# A nanobody against the helical face of a DUF86 protein

How does a binder cover a greasy surface that is interspersed with charges? That was the problem posed by this site on a bacterial DUF86 domain-containing protein. Its helices presented hydrophobic side chains, which are favorable to bury, among arginines, a lysine and glutamines, which need water or a polar partner.

The target sequence: MVDKEKIRSKIQFIQANILKLQQLKERPQEEFLRDFRNVEAAKHLLQVSIEAMLDIANHIIARNRWTTPATSADSFKILAEKGFFSPEELETFLKMIRFRNRIVPIYQAIDDKEIYHILQRSLDDFRVFMKRIILQLF

The starting nanobody: QVQLVETGGGLVQPGGSLRLSCTASGFIDNILLMTWYRQAPGKQRELVAVIIAEDDETNYTDSVRGRFTISRDNTKNMVYLQMNSLKPEDTAVYYCNVNFNNSWGQGTQVTVSS

Here is the predicted structure of the unmutated complex.
Amino acid sequence: MVDKEKIRSKIQFIQANILKLQQLKERPQEEFLRDFRNVEAAKHLLQVSIEAMLDIANHIIARNRWTTPATSADSFKILAEKGFFSPEELETFLKMIRFRNRIVPIYQAIDDKEIYHILQRSLDDFRVFMKRIILQLF
Amino acid sequence: QVQLVETGGGLVQPGGSLRLSCTASGFIDNILLMTWYRQAPGKQRELVAVIIAEDDETNYTDSVRGRFTISRDNTKNMVYLQMNSLKPEDTAVYYCNVNFNNSWGQGTQVTVSS
């Protein structure tokens, strides 16, 4: 059985991060880009929130004794196969993993303007993920 | 930060109905979900019902499915629990919550007895 308290705690963590990201999203682009701290905070909050999504998926997979995922993408694909996500939702979550993979390696640069554009478009994707987990498990 | 006030509890006969209300006040930013929990004497607090703020999608614990209905009034930051066909095992203190917050209200007592 899944540990609902661990999942609830990770959902709270993601929600707290989204609230901070919402504040950064509300800044005009020029103001956001002017201070490296805005860009670095956004990168960090997006990264750790995506990692929390993966932690939730891996926990569910492990507690149900489903096939061990070989990659982060496999974790979300397995949940989609089990009915957690629609094909469109899965595609969105796979894009989030690809984004995380671009901001983690120090030698793979990502444009600060791209961070701002992702911030403008992506916060609802975290809410959709949390909604699907909540409705499936609670 | 968030203050939760539950009302509407009382003493009711088996088969009766009650409607619980919860007012959430204070700083409420970006509500994701609202919930009802209950705690019977000597037991752990358990989830009863959830409603997703975005689209009012709901879910219930099995013991209340078909008897209880969670709903909300977005304009007033209120959540309700309509409880029908009440049974003695529904006797508990009922609590609401927002976003799985760690702060709790005082709750409202529901007692189902002859």

Numbering runs sequentially along each chain and follows no antibody scheme. The structures and binding effects here, however plausible, were all computed, never measured. At each step, a script made substitutions in the best design so far, which I will call the parent.

## CDR1 and the hydrophobic patch

Leu33 to Trp, in the binder's CDR1, was predicted to favor binding strongly. Leucine had rested against only the target's Ile134, whereas tryptophan also reached Ile11 and Met130. The broad indole probably covered hydrophobic surface that leucine had left open. Neighboring contacts shifted, with the binder's Val50 gaining Ile134 and its Leu32 losing Met130. This design became the parent.

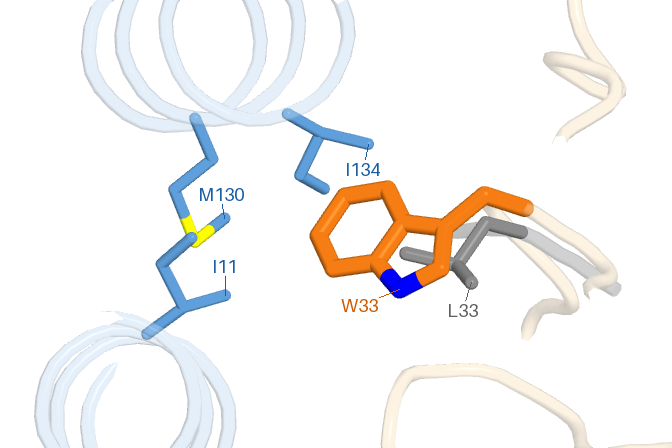
Leu33 to Trp beside target Ile11, Met130 and Ile134, with the old side chain gray, the new one orange and target residues blue. Throughout, dashed lines are the polar contacts of just the one model drawn; a bond that most other predictions lack is treated as absent in the text.

## CDR2, CDR3 and the basic residues

Asp56 to Gly, in CDR2, left the modelled complex essentially unchanged. Neither residue kept steady contact with the target, so the parent stayed.

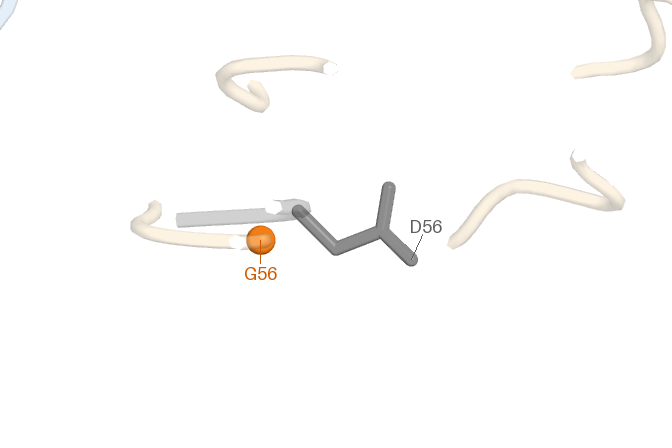
Asp56 to Gly, with no target residue near enough to draw.

With Glu54 to Asp and Asp56 to Gly in CDR2, plus Asn101 to Asp in CDR3, the predicted association seemed to hold. Either acid at 54 only grazed the target's Lys131. Asn101 had brushed the target's Arg8 and Gln12, while Asp101 made a backbone hydrogen bond to Arg8. That brought no net gain, and the set was dropped.

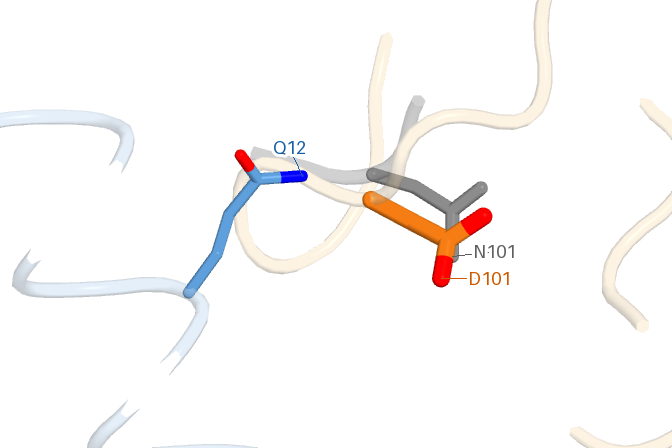
Asn101 to Asp, shown with target Gln12.

The combination of Asp55 to Ser, Asp56 to Gly and Asn101 to Asp favored predicted binding. Ser55 gave up a salt bridge to the target's Lys131, as did the binder's Glu57, and position 56 stayed out of contact. However, Asp101 again bonded to Arg8, Trp33 extended to the target's Gln15 and Lys131, and the binder's Asn99 gained a backbone hydrogen bond to Gln15. Thinning a crowded acidic loop may have let the binder settle better, although no substitution could be credited alone. All three were carried forward.

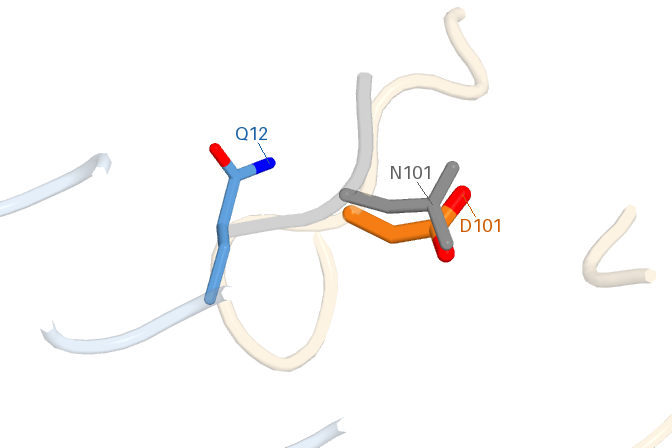
Asn101 to Asp in this combination, shown with target Gln12.

## The aromatic contacts and their surroundings

Leu32 to Phe in CDR1, with Ile52 to Met and Asn59 to Ser in CDR2, greatly destabilized the modelled complex. Phe32 added the target's Gln15 to an existing contact with Arg127, and Met52 added Ile134 to Lys131 and Leu135. Ser59 still bonded to the target backbone, but lay against Leu135 instead of Phe138. Meanwhile, the binder's Trp33 lost Lys131 and its Val50 lost Phe138. The new contacts may have come at the expense of the existing fit, and the parent was retained.

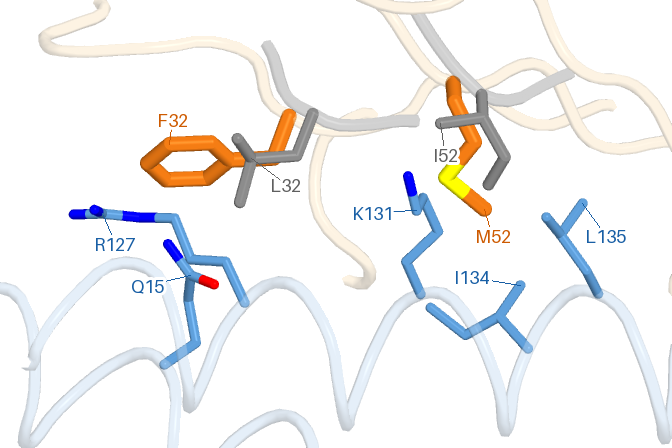
Ile52 to Met and Leu32 to Phe among target Gln15, Arg127, Lys131, Ile134 and Leu135.

With Ile28 to Thr, Trp33 to Phe and Met34 to Gln, all in CDR1, the computed association seemed to deteriorate sharply. Positions 28 and 34 had no steady target contact before or after. Phe33 kept only Ile134 from tryptophan's patch, and the bond from Asn99 to the target's Gln15 disappeared. The smaller ring was a likely cause, though the polar substitutions could also have disturbed the nanobody itself. None was kept.

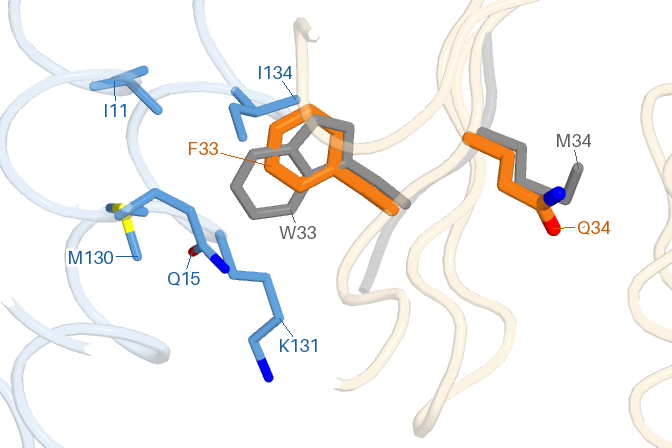
Trp33 to Phe and Met34 to Gln, with target Ile11, Gln15, Met130, Lys131 and Ile134.

Asn59 to Trp, in CDR2, strongly disfavored predicted binding and was discarded. Asparagine had hydrogen-bonded to the backbone of the target's Leu135 and leaned on Phe138. The variant could not be placed reliably, so its contacts were unknown. An indole was plausibly too bulky for a spot where a small polar group met the target's main chain.

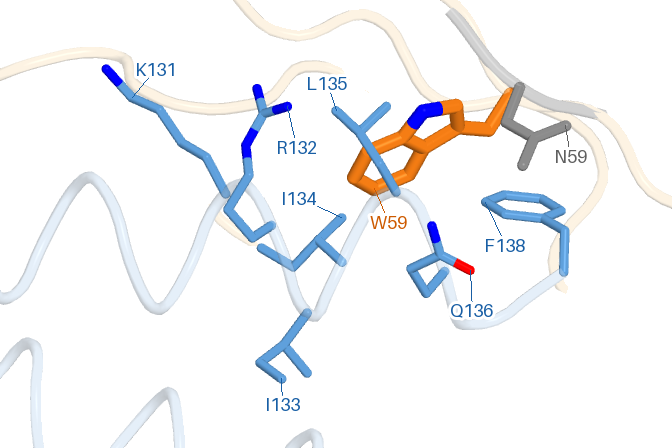
Asn59 to Trp laid onto the parent's pose, with target Lys131, Arg132, Ile133, Ile134, Leu135, Gln136 and Phe138.

Changing CDR3 by Asn99 to Tyr, Phe100 to Thr and Asp101 to Glu severely destabilized the predicted complex. Tyr99 still bonded to the target's Gln15, and Glu101 kept the backbone bond to Arg8. But Phe100 had lain against Arg8, Ile11 and Ile134, with backbone bonds to Arg8 and Gln12, whereas threonine met only Gln15. Losing that aromatic anchor was a reasonable explanation, though it was not isolated. The parent stood.

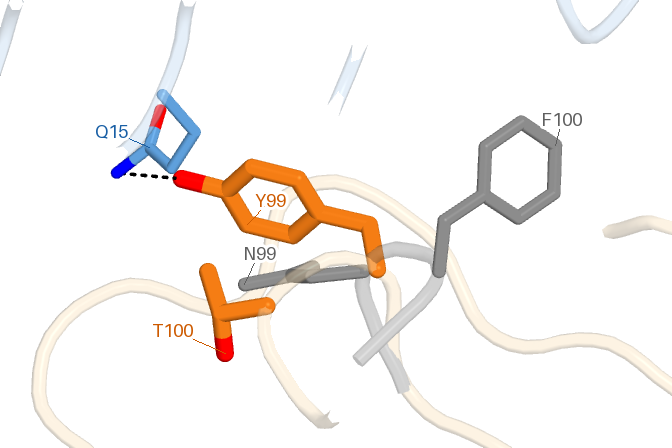
Phe100 to Thr and Asn99 to Tyr near target Gln15, with the old binder laid onto the new pose.

## The polar rim

With Glu54 to Asp alone, the predicted association seemed to improve. Both acids formed a salt bridge with the target's Lys131, so the contacts did not explain the gain. Perhaps the shorter side chain paid less to hold its position. This substitution had earlier been part of a neutral set, when Asp55 was still present, suggesting that context mattered. It now entered the parent.

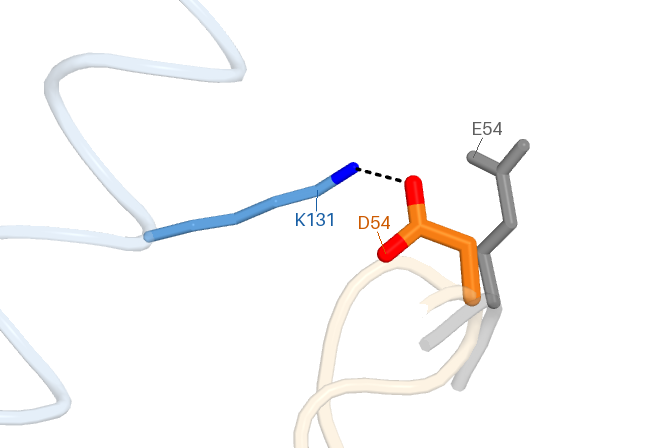
Glu54 to Asp beside target Lys131.

Asp54 to Asn disfavored binding in the model. The amide was nearly the same size but uncharged, and the salt bridge to the target's Lys131 gave way to no lasting contact. That pointed to the charge as the useful feature, and Asp54 stayed.

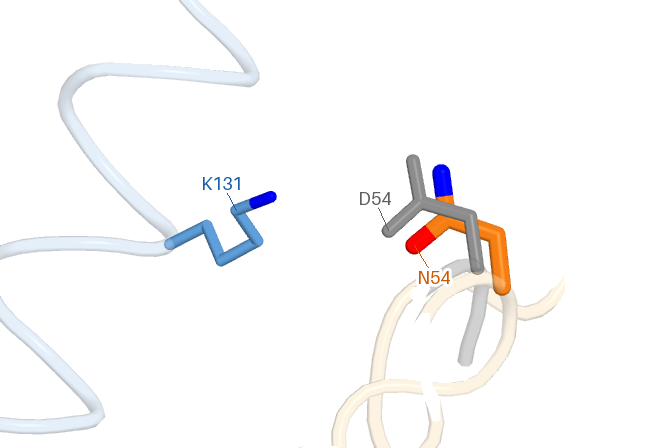
Asp54 to Asn beside target Lys131.

Asn99 to Arg, in CDR3, markedly destabilized the computed complex. The backbone bond to the target's Gln15 vanished, and arginine merely skimmed Gln15 and Leu19. Next door, Phe100 lost its backbone bond to the target's Arg8. A long cation may have unsettled the loop on this basic surface, and it was not kept.

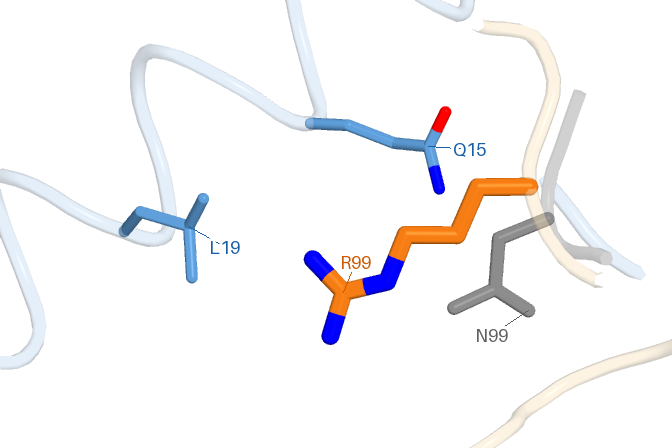
Asn99 to Arg near target Gln15 and Leu19.

With Thr58 to Ser, in CDR2, the modelled association seemed to hold. Both residues hardly reached the target's Leu135, so the missing methyl group apparently mattered little. The parent was unchanged.

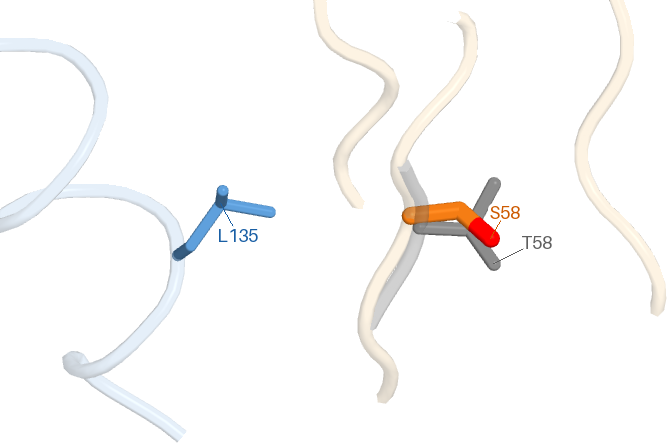
Thr58 to Ser near target Leu135.

## Size and charge across the three loops

Glu57 to Trp, Asn99 to Trp and Phe100 to Trp together weighed heavily against predicted binding. In the parent, Glu57 now paired with the target's Arg132 and touched Leu135, Asn99 bonded to Gln15, and Phe100's packing extended to Leu137. No dependable pose emerged for the variant, which was dropped. Crowding and the loss of an acid were both possible causes.

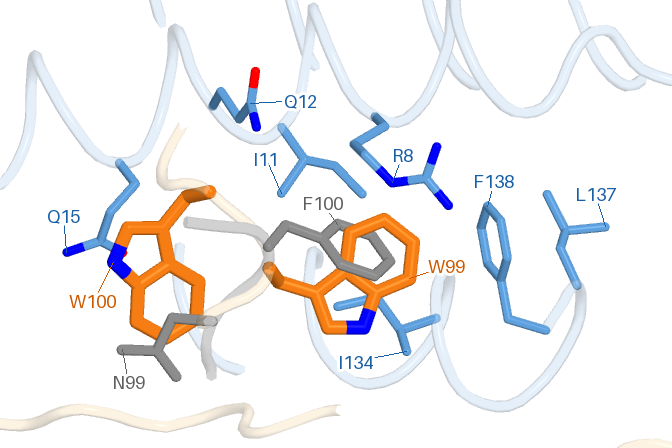
Phe100 to Trp and Asn99 to Trp among target Arg8, Ile11, Gln12, Gln15, Ile134, Leu137 and Phe138.

Asn30 to Lys, in CDR1, left the predicted complex about as stable as before. Asparagine had only grazed the target's Arg127, and lysine brought a like charge close to it. A flexible side chain at the edge could presumably tolerate that, but it offered no gain and was not adopted.

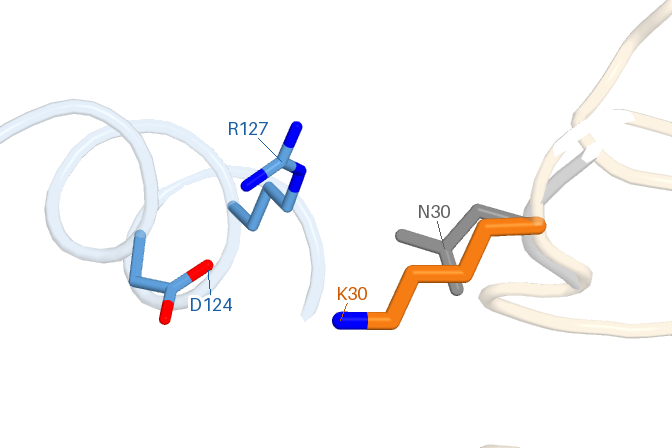
Asn30 to Lys near target Asp124 and Arg127.

With Asp29 to Leu, Trp33 to Phe and Glu57 to Arg, the computed association seemed to deteriorate greatly. Asp29 had scarcely met the target's Leu19, but the other substitutions shrank the CDR1 ring and reversed the charge facing Arg132. Without a trustworthy pose, the causes could not be separated. The parent remained.

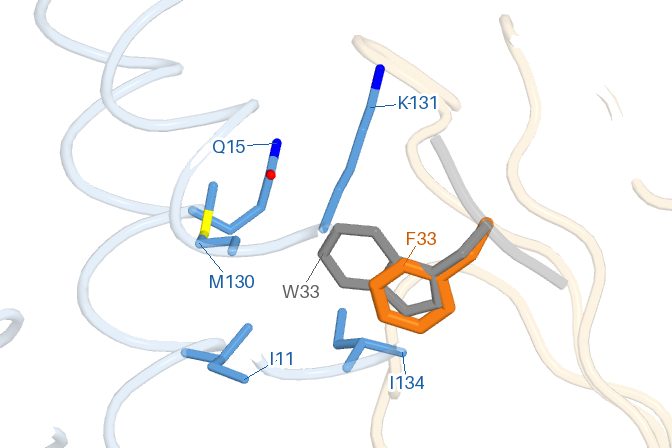
Trp33 to Phe with target Ile11, Gln15, Met130, Lys131 and Ile134.

Trp33 to Ala strongly disfavored predicted binding. Alanine retained the target's Ile134 but lost Ile11, Gln15, Met130 and Lys131. The binder's Leu32 picked up Gln15 and Met130, yet Asn99 lost its bond to Gln15 and Phe100 lost Ile11. This lone substitution suggested that the indole both covered the patch and supported CDR3, and tryptophan stayed.

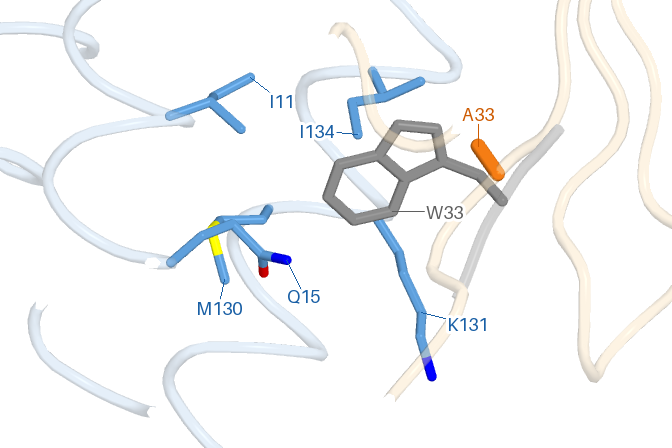
Trp33 to Ala with target Ile11, Gln15, Met130, Lys131 and Ile134.

Ile52 to Asp, in CDR2, badly destabilized the modelled complex and was set aside. Isoleucine had nestled against the target's Lys131 and Leu135, while the variant had no reliable placement. An acid might seem suited to lysine, but this position probably needed a nonpolar group against leucine and the lysine's hydrocarbon stem.

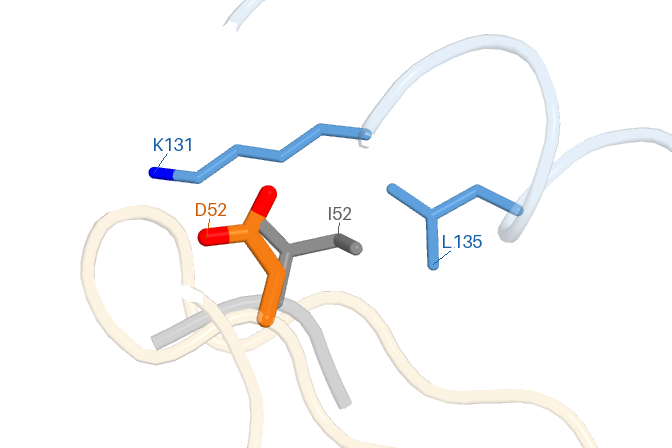
Ile52 to Asp beside target Lys131 and Leu135.

With Asp54 to Ala, Phe100 to Leu and Asp101 to Arg, the predicted association seemed to fall away steeply. The set removed the acid paired with the target's Lys131, replaced the CDR3 ring and put a cation where Asp101 had bonded to Arg8. Any of these could have contributed, and the model found no convincing pose. The parent was kept.

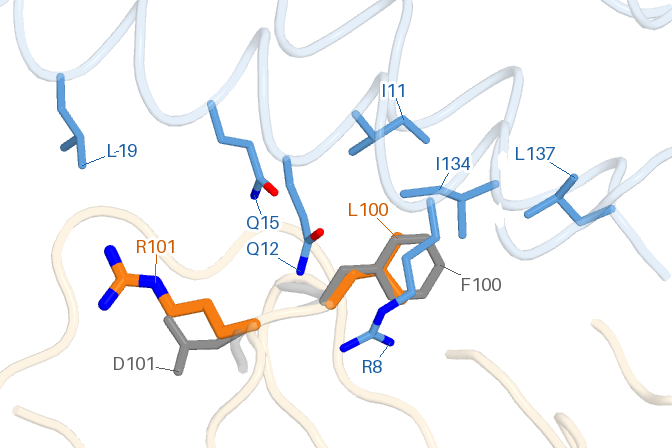
Phe100 to Leu and Asp101 to Arg laid onto the parent's pose, with target Arg8, Ile11, Gln12, Gln15, Leu19, Ile134 and Leu137.

## What this surface asks of a binder

The best design carried Leu33 to Trp, Glu54 to Asp, Asp55 to Ser, Asp56 to Gly and Asn101 to Asp. It was predicted to bind far better than the start, with a confidently modelled interface.

Its sequence: QVQLVETGGGLVQPGGSLRLSCTASGFIDNILWMTWYRQAPGKQRELVAVIIADSGETNYTDSVRGRFTISRDNTKNMVYLQMNSLKPEDTAVYYCNVNFDNSWGQGTQVTVSS

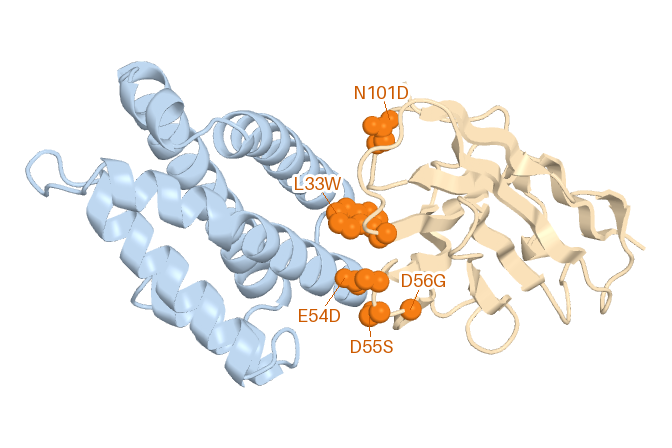
The whole final complex, with the target pale blue, the binder pale orange and side chains that differ from the start as orange spheres.

The predictions favored an aromatic center, with the binder's Trp33 spanning the target's Ile11, Met130 and Ile134, and its Phe100 alongside, reaching Leu137. The evidence was firmest for Trp33, since Phe100 was only changed in combinations. Nonpolar Ile52 covered the target's Lys131 and Leu135, while the binder's Leu47 and Val50 met Phe138.

Around that center, they favored well-placed acids, with the binder's Asp54 facing Lys131 and, less directly tested, Glu57 facing Arg132. Compact polar residues suited binder positions 59, 99 and 101, which bonded to the target's Leu135, Gln15 and Arg8, respectively. Positions 30, 56 and 58 tolerated the changes tried.

The predictions argued against shrinking the binder's Trp33, putting an acid at 52, neutralizing 54, or placing tryptophan at 59 or arginine at 99. They favored bulk where it covered the hydrophobic patch, and negative charge where it could reach a basic partner.